Student: The target is a DUF1223 domain-containing protein from Bacteroidota: MILKNLFTVSAFTTLMFAASAFIHKEEMKKAEPAFPSENHGFAVMELFTSEGCSSCPPADELMGQIGKEYQNRPVYILSYHVDYWNRMGWKDRFSSAENSQRQQLYSRLLQSQTYTPQLVVNGKEEFVGSDRNSIENALQNVLSDAKNSSISLSANISHKTIDVSYKTAKTDPQNKLLISLIEKKSSTQVGGGENEGHHLQHWQIVHQQNLVSLKDNPEGSTNFKLPENFSPSNWEVIGFVQNLKTGKISGVSKTAIQ

The starting binder is this nanobody: EVQLVESGGGLVQPGGSLRLSCAASGFNFSFSMMSWVRQAPGKGLEWIGRIMFGGNTKYNPSLESLVTISRDNSKNTLYLQMNSLRAEDTATYYCARLLMAVGGGTFKYFADVWGQGTTVTVSS

Co-folded model of the target and the binder:
């Protein structure tokens, strides 16, 4: 049997080289997720993607579909646009080196290749982000078993910043709180690279992220720069607690920005 | 389940032509990068070429004049056309879904899904 995943490219391939159910008005005015009480698990879905990646659009679309299908379940989606595709003819305006560095953490922890589209669930399981059956299986496992440690978050606008206050349950002092500023939906008309001419849609885009030590104090504050295109209905903050040496995520919550 | 199934192999005379098919299921074929790979008896894997979702192809330079890769997204099917076949083209032919990984500062392809293969024998 041929060993899959070790096939290398020939000498000249350096360029490798990616709603109706109308939203009920009552759901919007609450601005909080609702999820079933019987299974107290959670899923943190971290997609690594790029506008320059030709296999990525189905994964991006799938994040939108999963977000809608699981809107009443404790499923939290974060999409990280990596920067290493930028040298391939199209600069992804959502990309950052920090996003690529976070993917590198998972490559080491999970002993995986660095690729897009890659989905990581609860810091423990990774697979191709466009494979719906893999997503469904991972969600079934973590939503039935994982326990969500308490995280209180609030976010308020002040003087061109978003000020985020947090409080976590007592946790291992080695754990970190990762707080991310999220744009819920956006789109791009791609003008170059492998996706030239395509209209791409993106969900749950990580714009900024802050890593907070919980070593001495399980509560405190941090901030983000207020985005120029900010709107209260299209932005939110997600925070989750993770052990960066093991990848284990022990709690997650989110808040609207007031 | 993600699945790839090759067909169209068999016995063919030298100088003949053959078209292989690869039926894909369980994933979005229209947005996938696809590839053909072959393995002659007792030899290592030889990359034939790949095709992007938009139809752009790249081939192993040593095979470029002998083969054509095409796709029909409406039928979720990948094709390999081979012409002027020779005995050295006797091999098992695989289709594969490709992803691009980054390592050592460069991109490289890797195949995350493989078919079972179809055998082509070129014999006089």
């Amino acid at each position: 049997m041929i060993l899959k995943n070790l096939f290398t490219v020939s000498a000249f391939t350096t360029l490798m080289f990616a709603a109706s159910a109308f939203i009920h008005k009552e759901e919007m005015k609450k601005a909080e997720p609702a999820f079933p009480s019987e299974n107290h698990g959670f899923a943190v879905m971290e997609l690594f993607t790029s506008e320059g990646c030709s296999s990525c659009p189905p994964a991006d679309e799938l994040m939108g579909q999963i977000g809608k299908e699981y809107q009443n379940r404790p499923v939290y989606i974060l999409s990280y646009h990596v920067d290493y595709w930028n040298r391939m003819g199209w600069k992804d305006r959502f990309s950052s080196a920090e996003n690529s560095q976070r993917q590198q953490l998972y490559s080491r922890l999970l002993q995986s290749q660095t690729y897009t589209p890659q989905l990581v669930v609860n810091g423990k399981e990774e697979f191709v982000g466009s494979d719906r059956n893999s997503i469904e299986n991972a969600l079934q496992n973590v939503l039935s078993d994982a326990k969500n440690s308490s995280i209180s978050l609030s976010a308020n606008i002040s003087h061109k910043t978003i000020d985020v206050s947090y409080k976590t349950a007592k946790t291992d002092p080695q754990n970190k709180l990762l707080i991310s500023l999220i744009e819920k939906k956006s789109s791009t008309q791609v003008g170059g690279g492998e996706n030239e001419g395509h209209h791409l849609q993106h969900w749950q885009i990580v714009h900024q992220q802050n890593l907070v030590s919980l070593k001495d104090n399980p509560e405190g504050s941090t901030n983000f720069k207020l985005p120029e295109n900010f709107s209260p209905s299209n932005w939110e903050v997600i925070g989750f607690v993770q052990n960066l040496k093991t990848g284990k995520i022990s709690g997650v919550s989110k808040t609207a920005i007031q | 389940e993600v699945q790839l199934v090759e067909s169209g192999g068999g016995l063919v005379q030298p100088g003949g032509s053959l078209r292989l098919s690869c039926a894909a299921s369980g994933f979005n074929f229209s947005f996938s990068m696809m590839s053909w790979v072959r393995q002659a008896p007792g030899k290592g894997l030889e990359w034939i070429g790949r095709i992007m979702f938009g139809g752009n192809t790249k081939y192993n330079p040593s095979l470029e004049s002998l083969v054509t890769i095409s796709r029909d997204n409406s039928k979720n099917t990948l094709y390999l056309q081979m012409n002027s076949l020779r005995a050295e083209d006797t091999a098992t032919y695989y289709c594969a879904r490709l992803l691009m990984a980054v390592g050592g500062g460069t991109f490289k392809y890797f195949a995350d899904v493989w078919g079972q293969g179809t055998t082509v024998t070129v014999s006089s």

Everything said here about structures and binding comes from computational prediction, not measurement.

The first candidate carries Lys108Tyr in the binder's CDR3, numbering each chain sequentially. Tighter or looser binding after this replacement?

Tutor: The starting design has no reliable pose, so what Lys108 touches is unknown. The prediction is tighter. Tyr108 lies against target Gln113 and hydrogen-bonds to it, probably helped by having a rigid ring and a hydroxyl in one side chain. This candidate becomes the reference, the design we build on and compare against.

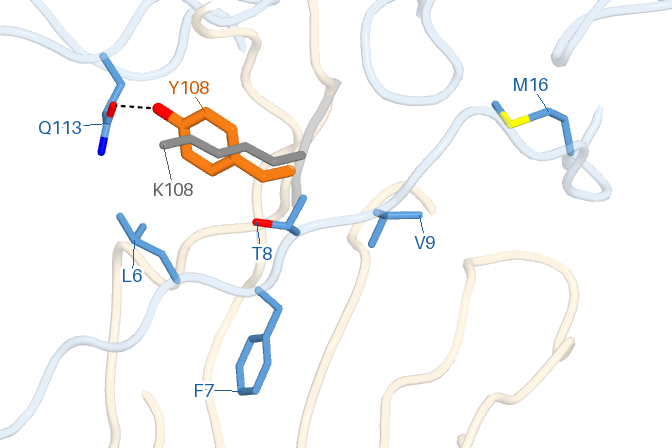
Lys108Tyr, with the old side chain gray, the new one orange, and target residues, including Phe7 and Gln113, blue. In every panel, a dashed line is a polar contact in that particular model; a bond that most other predictions lack is treated as absent in the text.

Student: Binder Met52, in CDR2, only grazes target Ser54. Is binding impaired by Met52Gln?

Tutor: Yes, it is predicted to be impaired. The binder shifts, and Gln52 just brushes target Ser54 and Glu194. Such faint contacts don't explain the loss. Met52 stays.

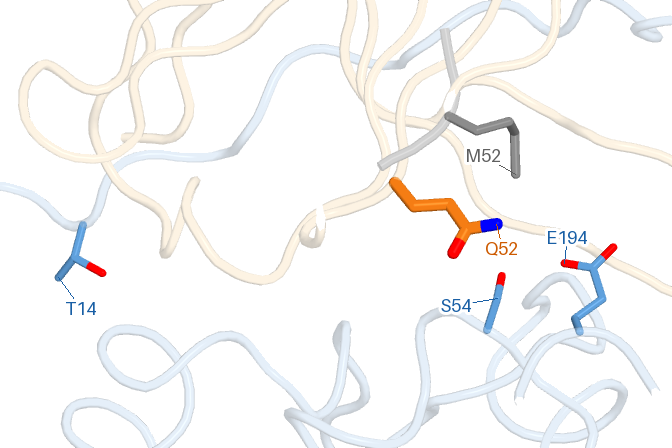
Met52Gln, with target Thr14, Ser54 and Glu194.

Student: In CDR3, Phe110 rests against target Gln113 and Tyr115. How would Phe110Leu change the binder's engagement?

Tutor: It weakens the modelled engagement. Leu110 keeps Gln113 but loses Tyr115, and in the shifted pose binder Tyr108 no longer packs against Gln113. The broad ring seems to span both target residues while steadying its neighbour.

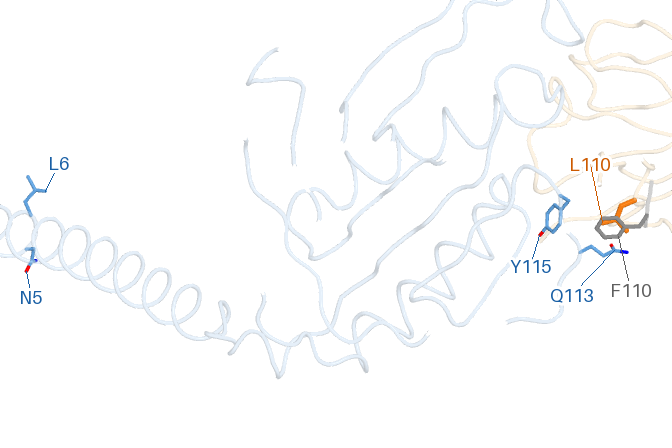
Phe110Leu, with target residues including Gln113 and Tyr115.

Student: Binder Phe107 sits against target Tyr84, Trp85 and Met88. What would you expect Phe107Ser to do to binding strength, if anything?

Tutor: Probably weaken it greatly, as the prediction no longer settles on a pose. A small, polar serine is unlikely to cover that aromatic and methionine patch as a phenyl ring does.

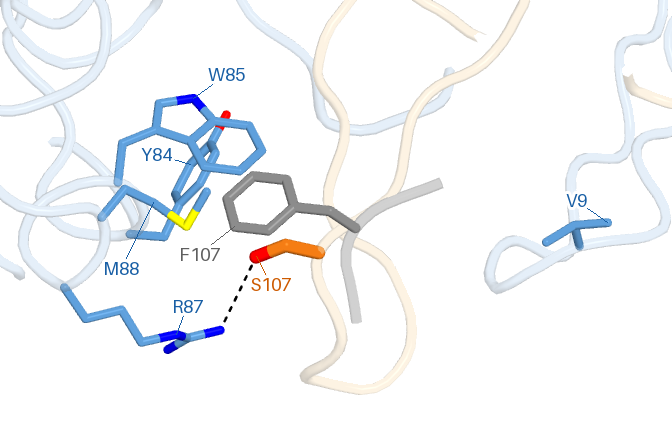
Phe107Ser, with target Tyr84, Trp85, Arg87 and Met88.

Student: Binder Phe53 touches target Ser54. Binder Val102 contacts target Tyr84 and Thr114, with a backbone-to-backbone hydrogen bond to the latter. Tighter or looser after Phe53Trp together with Val102Ala?

Tutor: Much looser, by prediction, with no dependable pose. Tryptophan may crowd the CDR2 side, or alanine may remove packing that supports the CDR3 backbone bond. Since they come together, neither can be singled out.

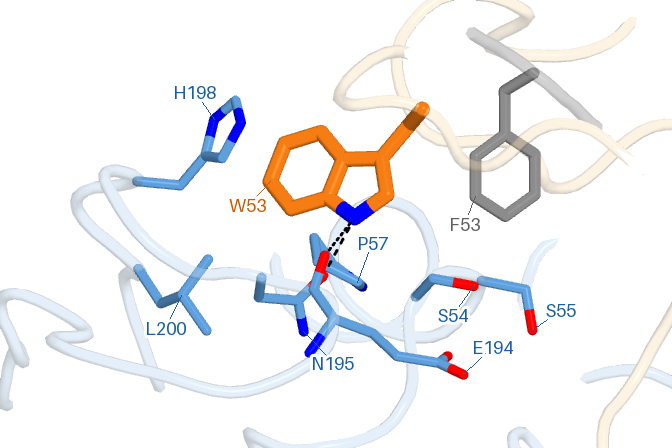
Phe53Trp, with target residues including Ser54, Glu194 and Asn195.

Student: Asn28, in CDR1, leans on target Pro58. Is binding impaired by Asn28Ser?

Tutor: No, predicted binding is roughly preserved. The pose moves, but Ser28 still meets Pro58, suggesting that either small polar side chain can serve. With no clear gain, the reference keeps Asn28.

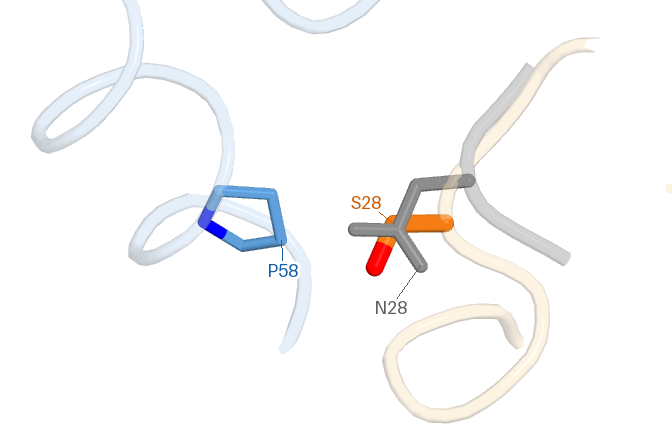
Asn28Ser, with target Pro58.

Student: Asn56, in CDR2, has no consistent target contact. How would Asn56Asp change engagement when paired with Phe110Leu, which removes the ring beside target Gln113 and Tyr115?

Tutor: The pair sharply weakens computed engagement, and the binder cannot be placed reliably. Phe110Leu alone does less harm, so the added negative charge may carry its own cost, though no contact shows why.

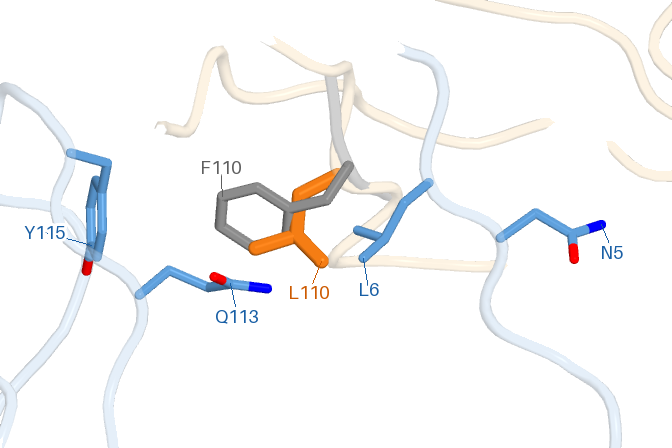
Phe110Leu, with the variant laid onto the earlier design's pose beside target Gln113 and Tyr115.

Student: Leu99, in CDR3, touches target Tyr115 and Val128. What would you expect from Leu99Val?

Tutor: Weaker binding is expected. The binder shifts, and Val99 retains only Tyr115. Valine is also hydrophobic, but it is shorter and branches nearer the backbone, which probably fits less well.

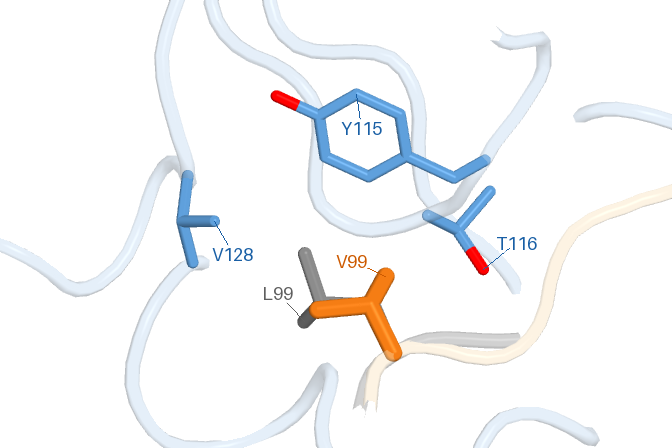
Leu99Val, with the old binder laid onto the new pose beside target Tyr115, Thr116 and Val128.

Student: Ser32, in CDR1, makes no lasting contact with the target. Tighter or looser after Ser32Phe?

Tutor: Tighter, in the prediction. Phe32 reaches target Ser55, plausibly filling space that serine leaves empty. The gain comes even though the pose adjusts and binder Phe107 loses its packing against target Trp85. The reference now carries Phe32 and Tyr108.

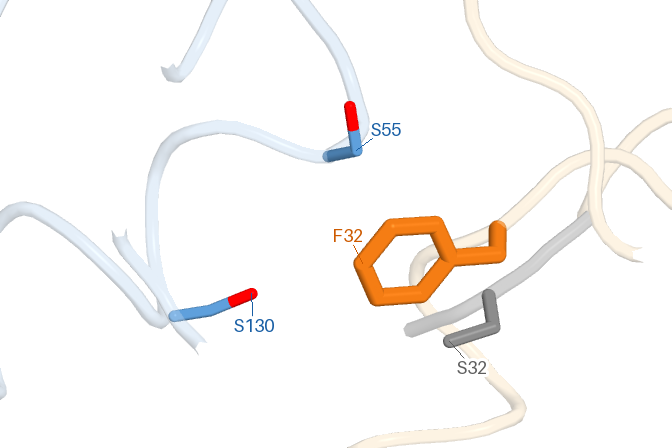
Ser32Phe, with target Ser55 and Ser130.

Student: In this reference, binder Leu99 contacts just target Tyr115. Is binding impaired by Leu99Gln?

Tutor: Yes, severely, according to the prediction, which yields no trustworthy pose. A polar amide probably pays a price for shedding water where leucine can simply lie against the tyrosine.

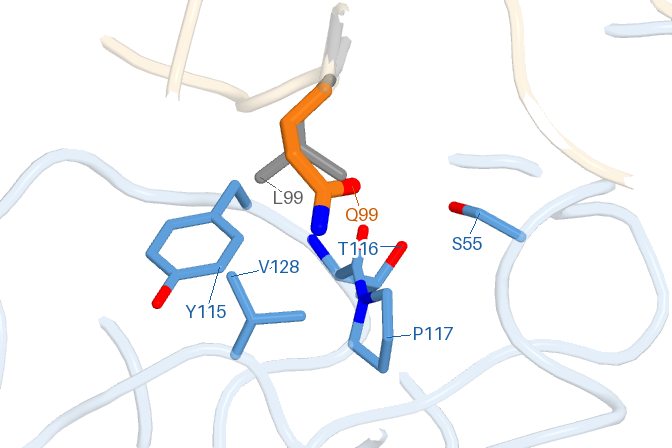
Leu99Gln, with the variant laid onto the earlier design's pose beside target Tyr115, Pro117 and Val128.

Student: How would Leu99Ile, at that same contact with target Tyr115, change engagement?

Tutor: It weakens predicted engagement. The binder adopts a different pose, with Ile99 against target Tyr84, Trp85 and Met88. Isoleucine matches leucine in size and is similarly nonpolar, so shape appears to matter too. Leu99 stays.

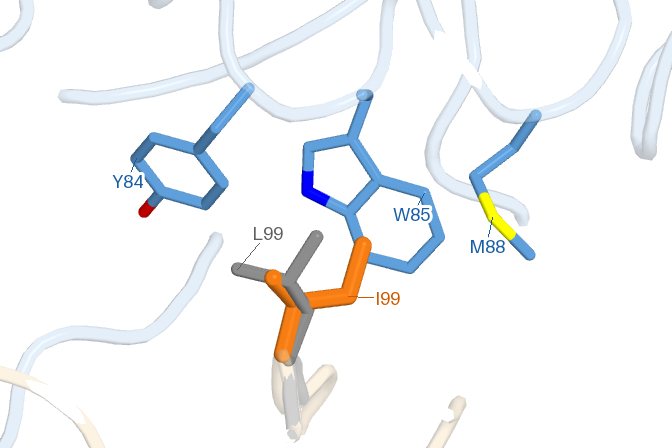
Leu99Ile, with the old binder laid onto the new pose beside target Tyr84, Trp85 and Met88.

Student: Binder Phe32 lies against target Ser55. What, if anything, would you expect Phe32Tyr to do to binding?

Tutor: I would expect it to weaken binding. Yet Tyr32 keeps Ser55 and adds a hydrogen bond to target Ser130, while a shift brings binder Met52 against target Glu194. These contacts don't account for the result, a reminder that an extra hydrogen bond need not help. Phe32 remains.

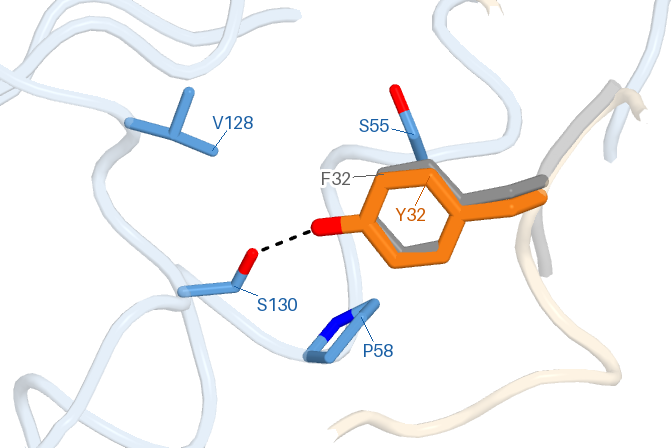
Phe32Tyr, with target Ser55, Pro58, Val128 and Ser130.

Student: Next door, binder Phe31 covers target Pro57 and Pro58. Tighter or looser after Phe31Gln?

Tutor: Far looser, as modelled. The pose moves, and Gln31 touches only Pro58. Aromatic faces stack well against proline rings, and a flexible amide is probably a poor substitute on this helical part of the target.

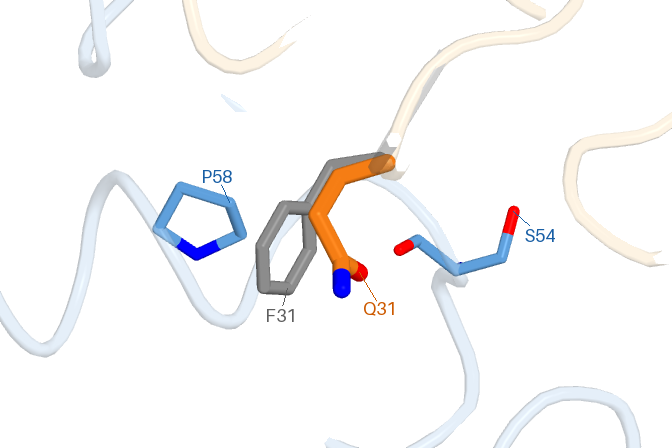
Phe31Gln, with the old binder laid onto the new pose beside target Ser54 and Pro58.

Student: Neither Met33 in CDR1 nor Gly103 in CDR3 touches the target consistently. Is binding impaired by Met33Tyr with Gly103Arg?

Tutor: Not at all; predicted binding is enhanced. In a shifted pose, Tyr33 packs against target Glu194 and hydrogen-bonds to it, while Arg103 finds no regular partner. A tyrosine hydroxyl suits a carboxylate, but neither replacement is tried alone, so the credit belongs to the pair. Both enter the reference.

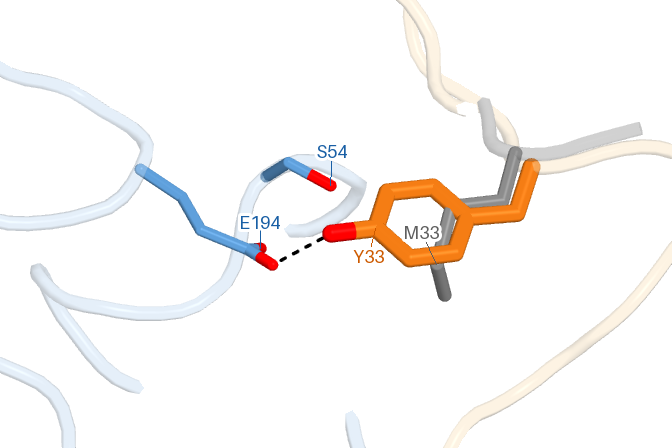
Met33Tyr, with target Ser54 and Glu194.

Student: Binder Leu99 now meets target Tyr115 and Val128, while binder Val102 still touches target Tyr84 and Thr114 and pairs with the latter's backbone. How would Leu99Phe plus Val102Asp change engagement?

Tutor: They greatly weaken it in the prediction. The binder sits differently, with Phe99 on target Tyr84, Trp85 and Met88. Asp102 touches target Val128 and makes backbone hydrogen bonds with target Ser55 and Thr116. Extra bulk at 99, charge at 102, or both may disfavor the earlier arrangement, and neither is kept.

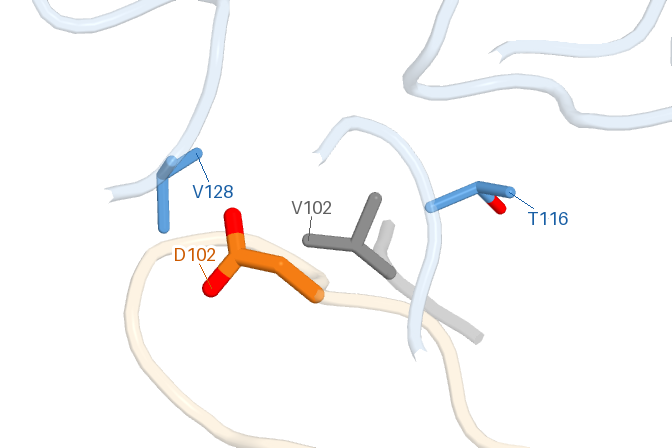
Val102Asp, with the old binder laid onto the new pose beside target Thr116 and Val128.

Student: Phe53, in CDR2, now rests on target Ser54 and Glu194. What would you expect Phe53Lys to do to binding strength?

Tutor: Probably strengthen it, going by the prediction. The pose shifts, and Lys53 keeps the Ser54 contact while hydrogen-bonding to target Asn195 and the backbone of Glu194. Its carbon chain can still pack, and its amino group likely suits this polar loop by donating hydrogen bonds that a phenyl ring cannot. This candidate becomes the reference.

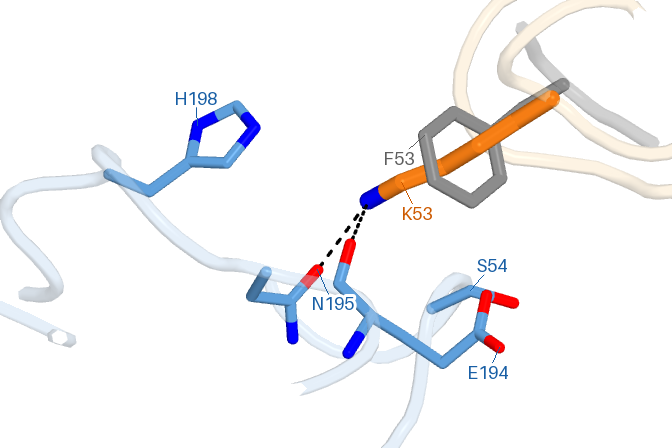
Phe53Lys, with target Ser54, Glu194, Asn195 and His198.

Student: Which design comes out best overall?

Tutor: That one, combining Ser32Phe, Met33Tyr, Phe53Lys, Gly103Arg and Lys108Tyr. It is predicted to bind far better than the start, with a confidently modelled interface. Its sequence is: EVQLVESGGGLVQPGGSLRLSCAASGFNFSFFYMSWVRQAPGKGLEWIGRIMKGGNTKYNPSLESLVTISRDNSKNTLYLQMNSLRAEDTATYYCARLLMAVRGGTFYYFADVWGQGTTVTVSS

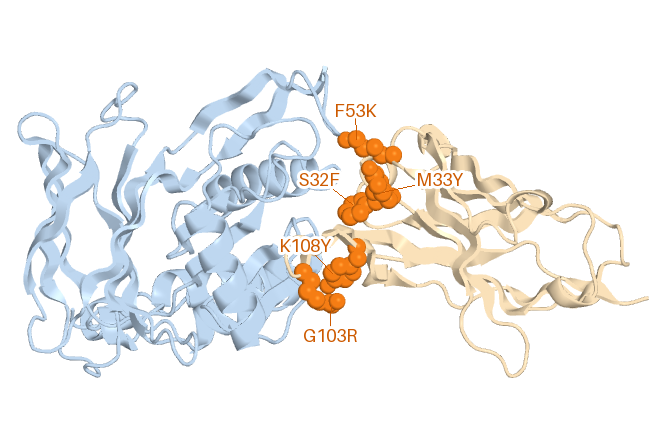
The whole final complex, with the target pale blue, the binder pale orange, and side chains that differ from the start as orange spheres.

Student: What does this target want from a binder?

Tutor: The predictions favor a largely aromatic and nonpolar CDR3 surface. That means Phe107 against target Tyr84, Arg87 and Met88, Tyr108 bonding to target Gln113, and Phe110 spanning target Gln113 and Tyr115. Beside Tyr115, leucine at binder position 99 outperforms valine, isoleucine and glutamine. Binder Val102, paired with the backbone of target Thr114, looks worth keeping, though it is only ever replaced alongside another residue.

In CDR1, they favor phenylalanine at 31 for the target's two prolines and at 32 for target Ser55, while position 28 accepts asparagine or serine. The target loop holding Glu194 and Asn195 appears to suit hydrogen-bond donors, namely binder Lys53 and Tyr33, although the latter's benefit is not separated from that of Arg103.

They disfavor trading the binder's rings at 31, 107 and 110 for smaller or polar side chains, adding a hydroxyl to Phe32, or putting glutamine at 52. Even conservative replacements can cost predicted affinity here, so matching shape deserves as much care as matching chemistry.